The binder covered a mostly helical surface of a DUF3168 domain-containing protein from a viral metagenome. Small and hydrophobic side chains filled the middle of this patch, with charged residues and loops around its rim.

Target sequence: MQIEQGLMTYLLAQSGITDLVGQRIFFVKAAQDVEKPYLVLTKVTGPRESSHDGASGLAHPRFQVSVFAETYAGAKVIALAVQAALEGYQGLMDEVYVDGVFYDDENDFYEDDTKLYHVASDYIIWHGE

The starting design was a 64-residue helical minibinder: NETARKALIRRMLEQGMSEPLIDDILEFLDQVAPGDPEKQMRIVEQFVKHYKKNPEKFEKHAKQ

Structure prediction before any mutation:
């Protein structure tokens, strides 16, 4: 029902992603001591963030897909595999029909405390319901 | 396997990838697909696909 569940289900069905991260896709927060690499999905919210178009009745939430990997090349290829699966997608994500996905932004970080490269990519997903 | 390892390296060299980038990719392959040369080659092909489109995206940081 929820677009969050749909997004998770969709990404787990993409062999180009799961070849790289296995089943290690988490919403909000990864498990402690999780093996690398992994993905974390976050629904971006806030007073300046628009997520619904009243005229069409479509929702368009923004999701951040964060890659955490021990090598830079690994972080980048995973982020690109996600982009290939999401950008421009139109169709079902589980039981939710997605009218389109827009790739909006990408930021690279290095997490000194954990020694992980972090590539954060933003997607805007338009869907009904 | 030495033969499978050579094939991976040859594939990346053919694309003009730098030695630091190849080393970074080999480290990644050992982590995500240890002992699985067929999966390792599928992953190298993903790197090759994206490298062809934008080599600088990978090369700039490989020299760090």

All structures and outcomes here were computed, and none of the judgments about binding has been checked by experiment.

At the start, the binder's second helix placed D24 and E27 by the target's T71, and F28 against the target's L20, G74, V77 and I78. Its third helix ran from the target's D19, which paired with binder R42, to the target's A73, V77 and L80, which met binder F47 and H50. Its fourth helix added F58 and H61 near the target's Y72, K76 and L80. Each mutant carried one swap and was compared with the baseline, the best design up to that point.

## Mutant 1: F28L

F28L on the binder sent predicted binding far below that of the starting design. The phenylalanine had bridged the target's L20, G74, V77 and I78, and with leucine there the binder could not be placed with confidence. Glycine leaves a hollow on a helix surface, and the broad ring probably filled it in a way the smaller, branched leucine could not.

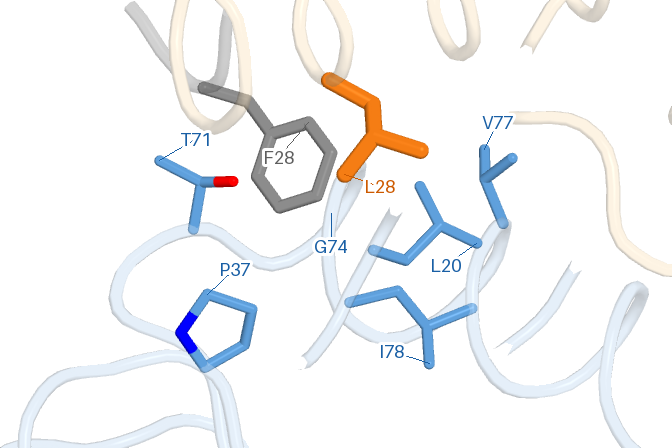
F28L near the target's L20, G74, V77 and I78, with the old side chain in gray, the new one in orange and target residues in blue. The close-ups each come from a single predicted structure, whose polar contacts are dashed; some don't hold up in repeat predictions, and the text doesn't count them.

## Mutant 2: D24E

For D24E, binding was expected to rise. The aspartate had touched the target's T71 and A73 and hydrogen-bonded to the A73 backbone. Glutamate kept these contacts and added a hydrogen bond to the backbone of Y72, while binder F58 gained contact with A73. These target residues begin a helix, where exposed backbone NH groups suit a carboxylate, and the extra methylene probably improved its reach. This mutant became the baseline.

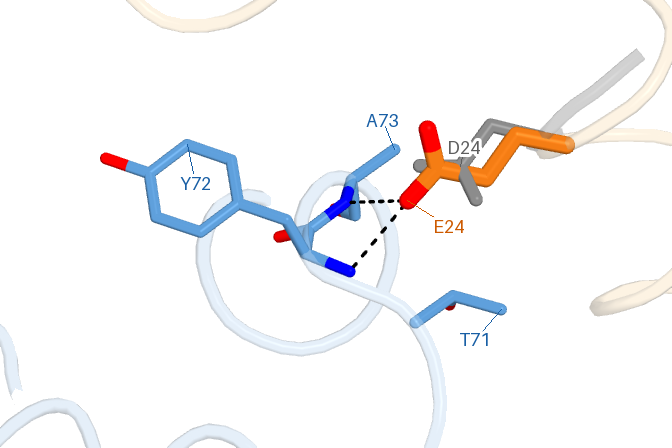
D24E beside the target's T71, Y72 and A73.

## Mutant 3: F47M

When the binder took on F47M, the result was a large loss of predicted binding. Methionine still touched the target's A73 and V77, as phenylalanine had, but binder E24 lost its hold on A73 and F28 left the target's L20. New contacts with the target's D19 and L20 did not compensate. A flexible chain may have supported the surrounding interface less well than a rigid ring.

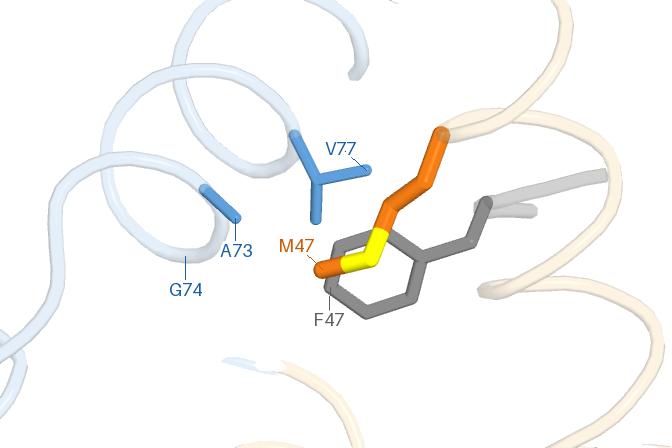
F47M against the target's A73, G74 and V77.

## Mutant 4: K63I

Following K63I, modelled binding to the target was essentially unaltered. This position lay near the end of the binder's fourth helix, and neither side chain made lasting contact with the target. The added hydrophobic group apparently had nothing to pack against, and the swap was not kept.

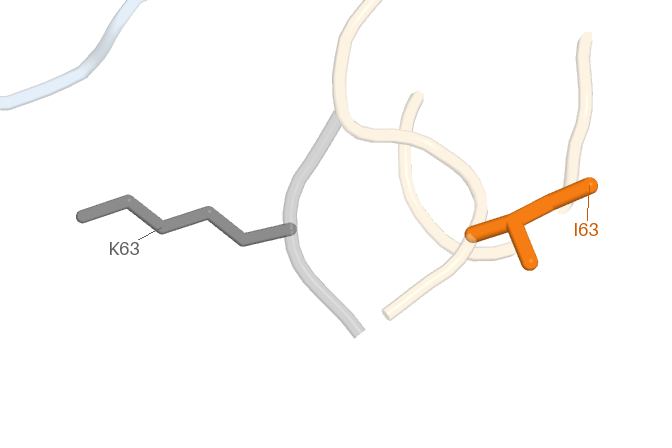
K63I, with the old binder laid onto the new pose and no target residue near enough to draw.

## Mutant 5: E24Y

E24Y put predicted binding far below the baseline. Glutamate had rested on the target's T71 and A73 and bonded to the backbone there, whereas the tyrosine mutant had no reliable pose. A bulky, neutral ring was probably a poor substitute for a carboxylate at the start of the target helix.

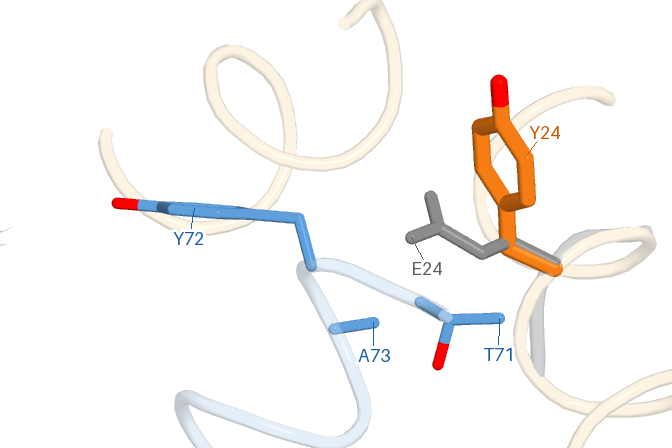
E24Y laid onto the earlier design's pose, beside the target's T71, Y72 and A73.

## Mutant 6: H50F

With H50F, binding was expected to strengthen. Histidine had reached only the target's L80, but phenylalanine spread across V77, L80, A81 and A84, and binder F58 also gained contact with V77. This face of the target helix is nonpolar, and its alanines leave room for a ring, so the more hydrophobic side chain likely buried it better. The swap joined D24E in the baseline.

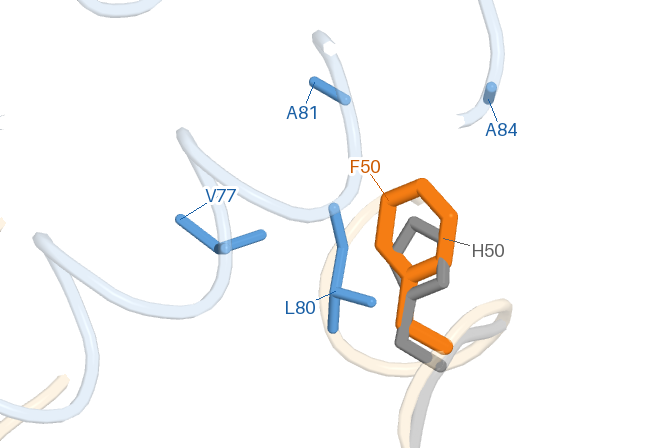
H50F against the target's V77, L80, A81 and A84.

## Mutant 7: F47L

Giving the binder F47L resulted in a steep loss of computed binding. Leucine kept the contact with the target's V77 but lost the one with A73. Taken with the methionine mutant, this suggested that hydrophobicity alone was insufficient and that the ring's size and shape mattered.

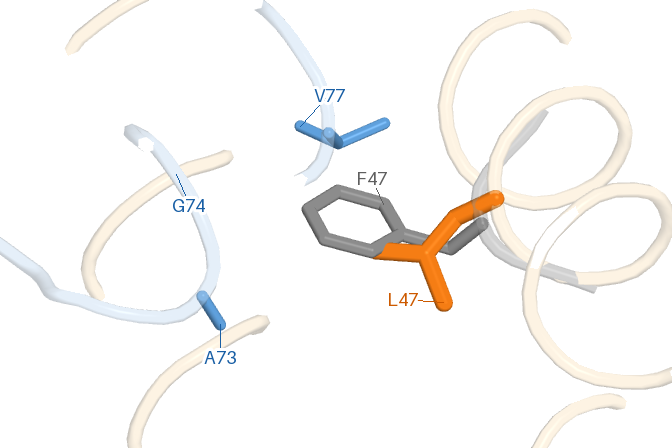
F47L beside the target's A73, G74 and V77.

## Mutant 8: K6E

After K6E, predicted binding was enhanced. Neither residue made steady contact with the target from this position in the binder's first helix, although binder H61 newly touched the target's Y117. The contacts offered no direct explanation, and an effect on the binder's own helix or overall charge was only a possibility. The swap was carried forward with D24E and H50F.

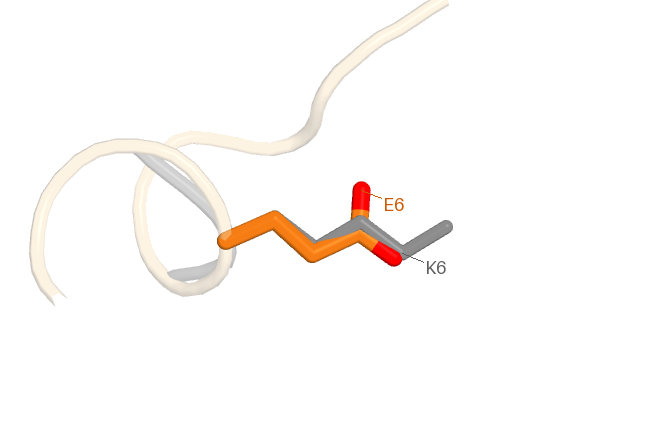
K6E, with no target residue close enough to be drawn.

## Mutant 9: E24R

E24R on the binder brought modelled binding sharply down. In the baseline, glutamate lay against the target's T71 and A73 and bonded to the Y72 backbone. The mutant adopted a different pose, with arginine forming a salt bridge to the target's D53 and a hydrogen bond to S56. A positive charge probably suited the original helix end poorly, and the new contacts did not make up for leaving it.

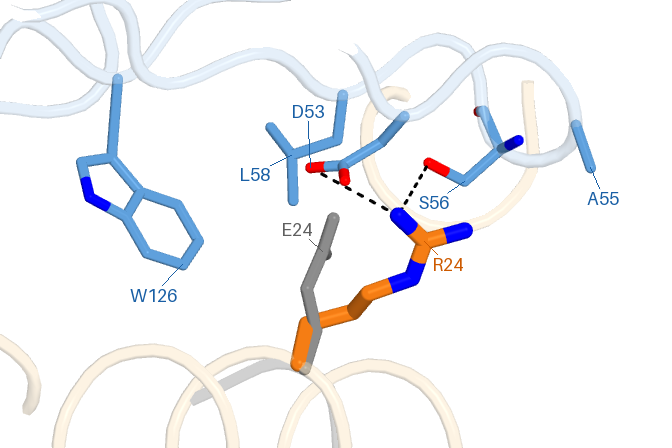
E24R near the target's D53, S56, L58 and W126, with the old binder laid onto the new pose.

## Mutant 10: I25Q

For I25Q, the prediction was a large fall in binding. Isoleucine had only grazed the target's A73, and glutamine brushed A73, G74 and V77. Elsewhere, binder E24, E27 and Q46 lost packing against the target's A73, T71 and G16, respectively. The isoleucine may have mattered mainly by holding the binder's helices in position.

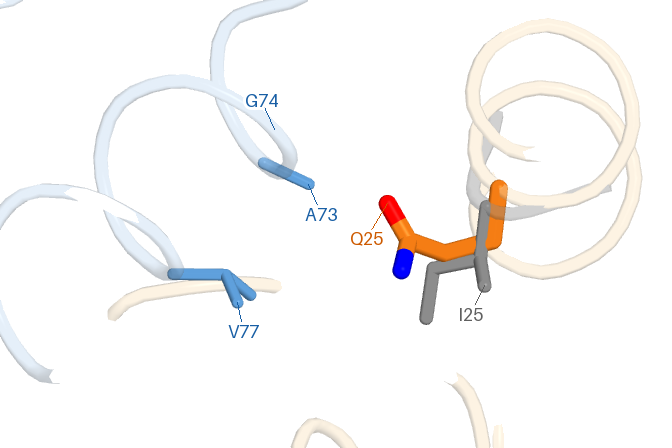
I25Q near the target's A73, G74 and V77.

## Mutant 11: L21M

Once the binder took on L21M, it suffered a major loss of predicted binding. Both side chains made only glancing contact with the target's A73. Binder E24, I25 and V32 gained contacts, but F47 came away from the target's A73, F50 from V77 and Q46 from G16. All of these losses were on the binder's third helix, suggesting that the swap had disturbed how that helix sat.

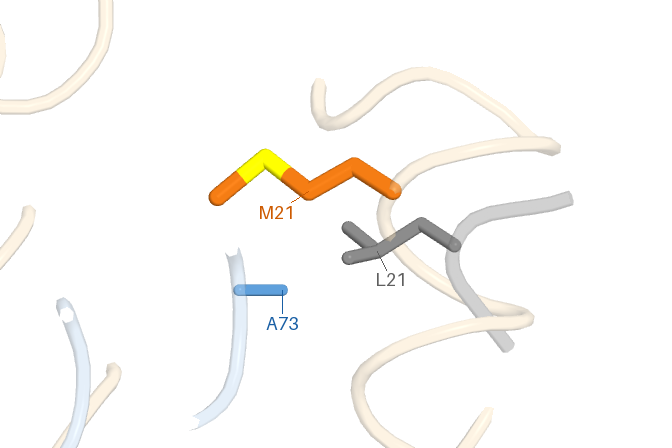
L21M near the target's A73.

## Mutant 12: R42K

Following R42K, computed binding was about the same. Lysine preserved arginine's salt bridge with the target's D19 and also packed against that residue. Either long, positive side chain seemed adequate at this edge of the site, and the baseline retained arginine.

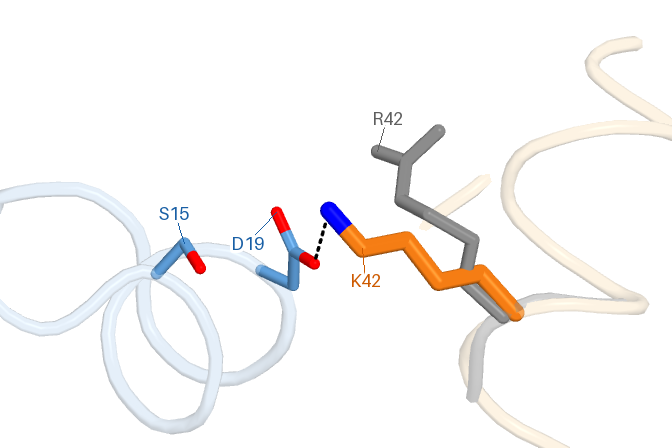
R42K near the target's S15 and D19.

## Mutant 13: I25M

I25M left predicted binding far short of the baseline. Methionine pressed more closely on the target's A73 than isoleucine had, but binder F28 lost the target's V77 and F47 lost A73, while binder K57 moved from the target's L80 to K76. Since both a polar and a nonpolar replacement had fared badly, isoleucine's compact, branched shape was probably what positioned the nearby rings.

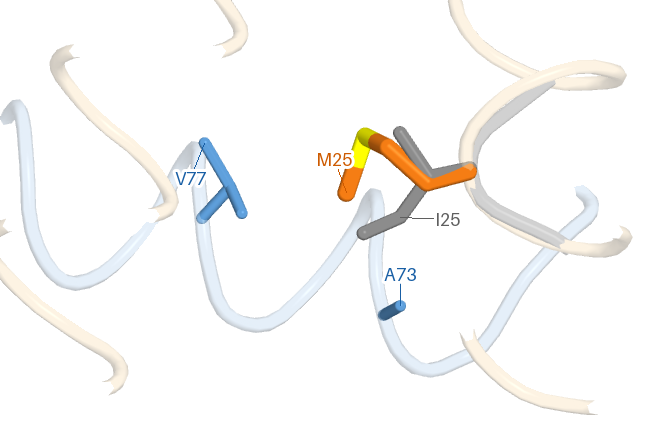
I25M beside the target's A73 and V77.

## Mutant 14: F47P

With F47P, binding was expected to drop steeply. Proline touched the target's V77 but not A73, and binder Q46 lost both its packing and its hydrogen bond at the target's G16. Binder E27 also left the target's T71. Besides removing the aromatic ring, proline lacks a backbone NH and may have distorted the third helix.

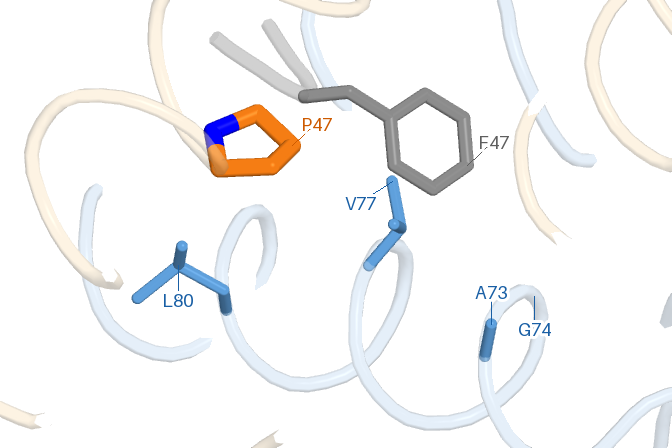
F47P near the target's A73, G74, V77 and L80.

## Mutant 15: R42D

Putting R42D into the binder resulted in a loss of modelled binding. The salt bridge with the target's D19 disappeared, and the short, like-charged aspartate found no steady partner. Together with the lysine mutant, this pointed to a preference for positive charge. The penalty was milder than for swaps of the central rings, perhaps because this pair lay at the rim.

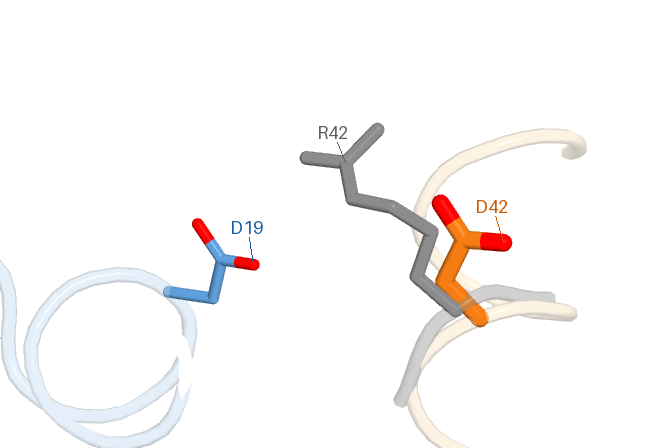
R42D near the target's D19.

## Mutant 16: E24N

After E24N, predicted binding was greatly reduced. The pose shifted, and asparagine only skimmed the target's S56, L58 and W126, giving up glutamate's contacts with T71, Y72 and A73. Binder F58 and H61 also lost the target's A73 and Y117, respectively. Asparagine is about the size of the original aspartate and can accept hydrogen bonds, so the missing negative charge was the likely cause.

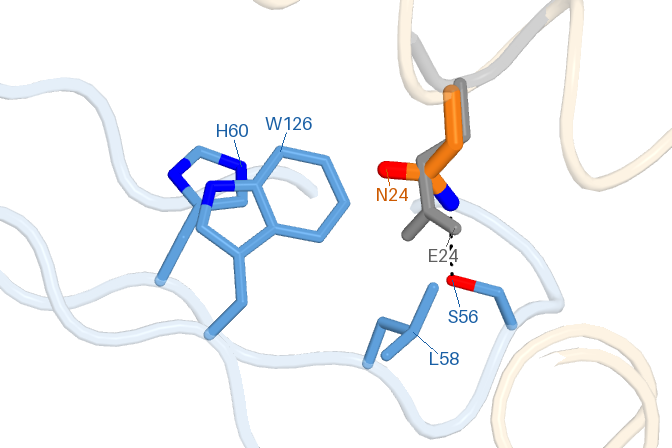
E24N near the target's S56, L58, H60 and W126, with the old binder laid onto the new pose.

## Mutant 17: F47R

F47R on the binder took computed binding far below the baseline. Where phenylalanine had covered the target's A73 and V77, arginine yielded no trustworthy placement of the binder. Burying a charge on that nonpolar surface was probably costly, on top of losing the ring.

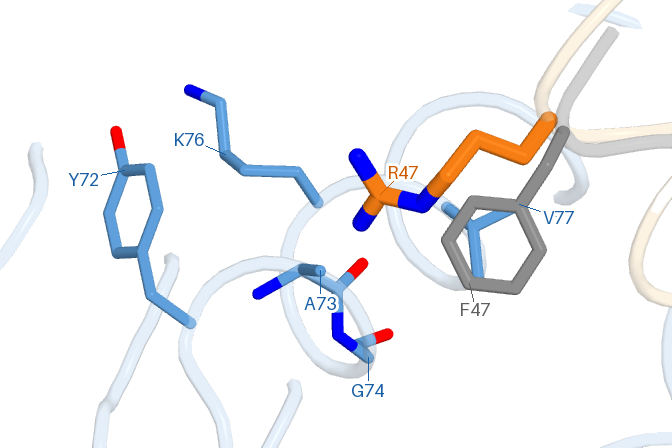
F47R laid onto the earlier design's pose, near the target's A73, G74, K76 and V77.

## Mutant 18: E24I

For E24I, binding was predicted to fall heavily. The binder settled in another pose, with isoleucine against the target's L58 and W126 instead of T71 and A73. Its side chain could not replace glutamate's hydrogen bond to the Y72 backbone, which again suggested that a carboxylate anchored the original pose.

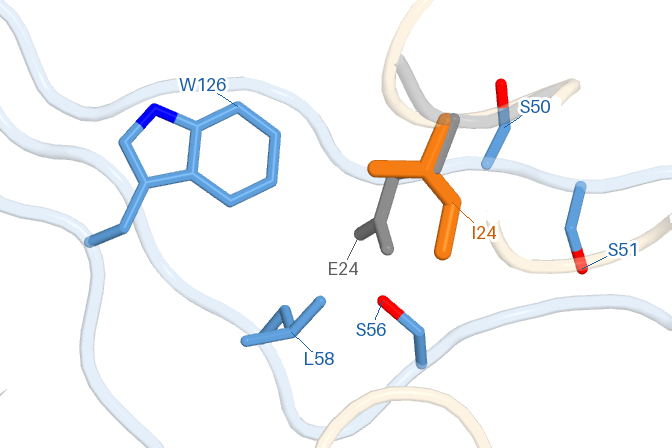
E24I near the target's S56, L58 and W126, with the old binder laid onto the new pose.

## The final design and what the target favored

The best design was mutant 8, which combined K6E, D24E and H50F. It had a confidently modelled interface and was predicted to bind far better than the start.

Final sequence: NETAREALIRRMLEQGMSEPLIDEILEFLDQVAPGDPEKQMRIVEQFVKFYKKNPEKFEKHAKQ

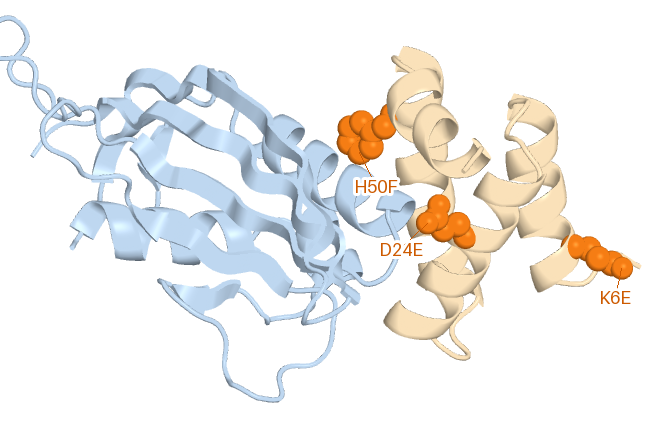
The whole final complex, with the target in pale blue, the binder in pale orange and the changed side chains at K6E, D24E and H50F as orange spheres.

The predictions favored aromatic rings over the target's nonpolar helical face: binder F28 against L20, G74, V77 and I78, F47 against A73 and V77, and F50 against V77, L80, A81 and A84. Binder F58 extended this cluster but was never varied. Leucine at binder position 28 and every replacement at 47 fared much worse, even those that stayed hydrophobic.

Around that core, the predictions favored an acid at binder position 24, preferably glutamate, facing the backbone at the target's Y72 and A73. Every nonacidic residue tried there moved the pose or left it uncertain. Opposite the target's D19, binder position 42 did equally well with arginine or lysine and worse with aspartate. Glutamate was preferred to lysine at binder position 6, for reasons that remained unclear.

Finally, the predictions argued against replacing binder L21 or I25. Both had little contact with the target, yet they appeared to hold the contacting residues in place.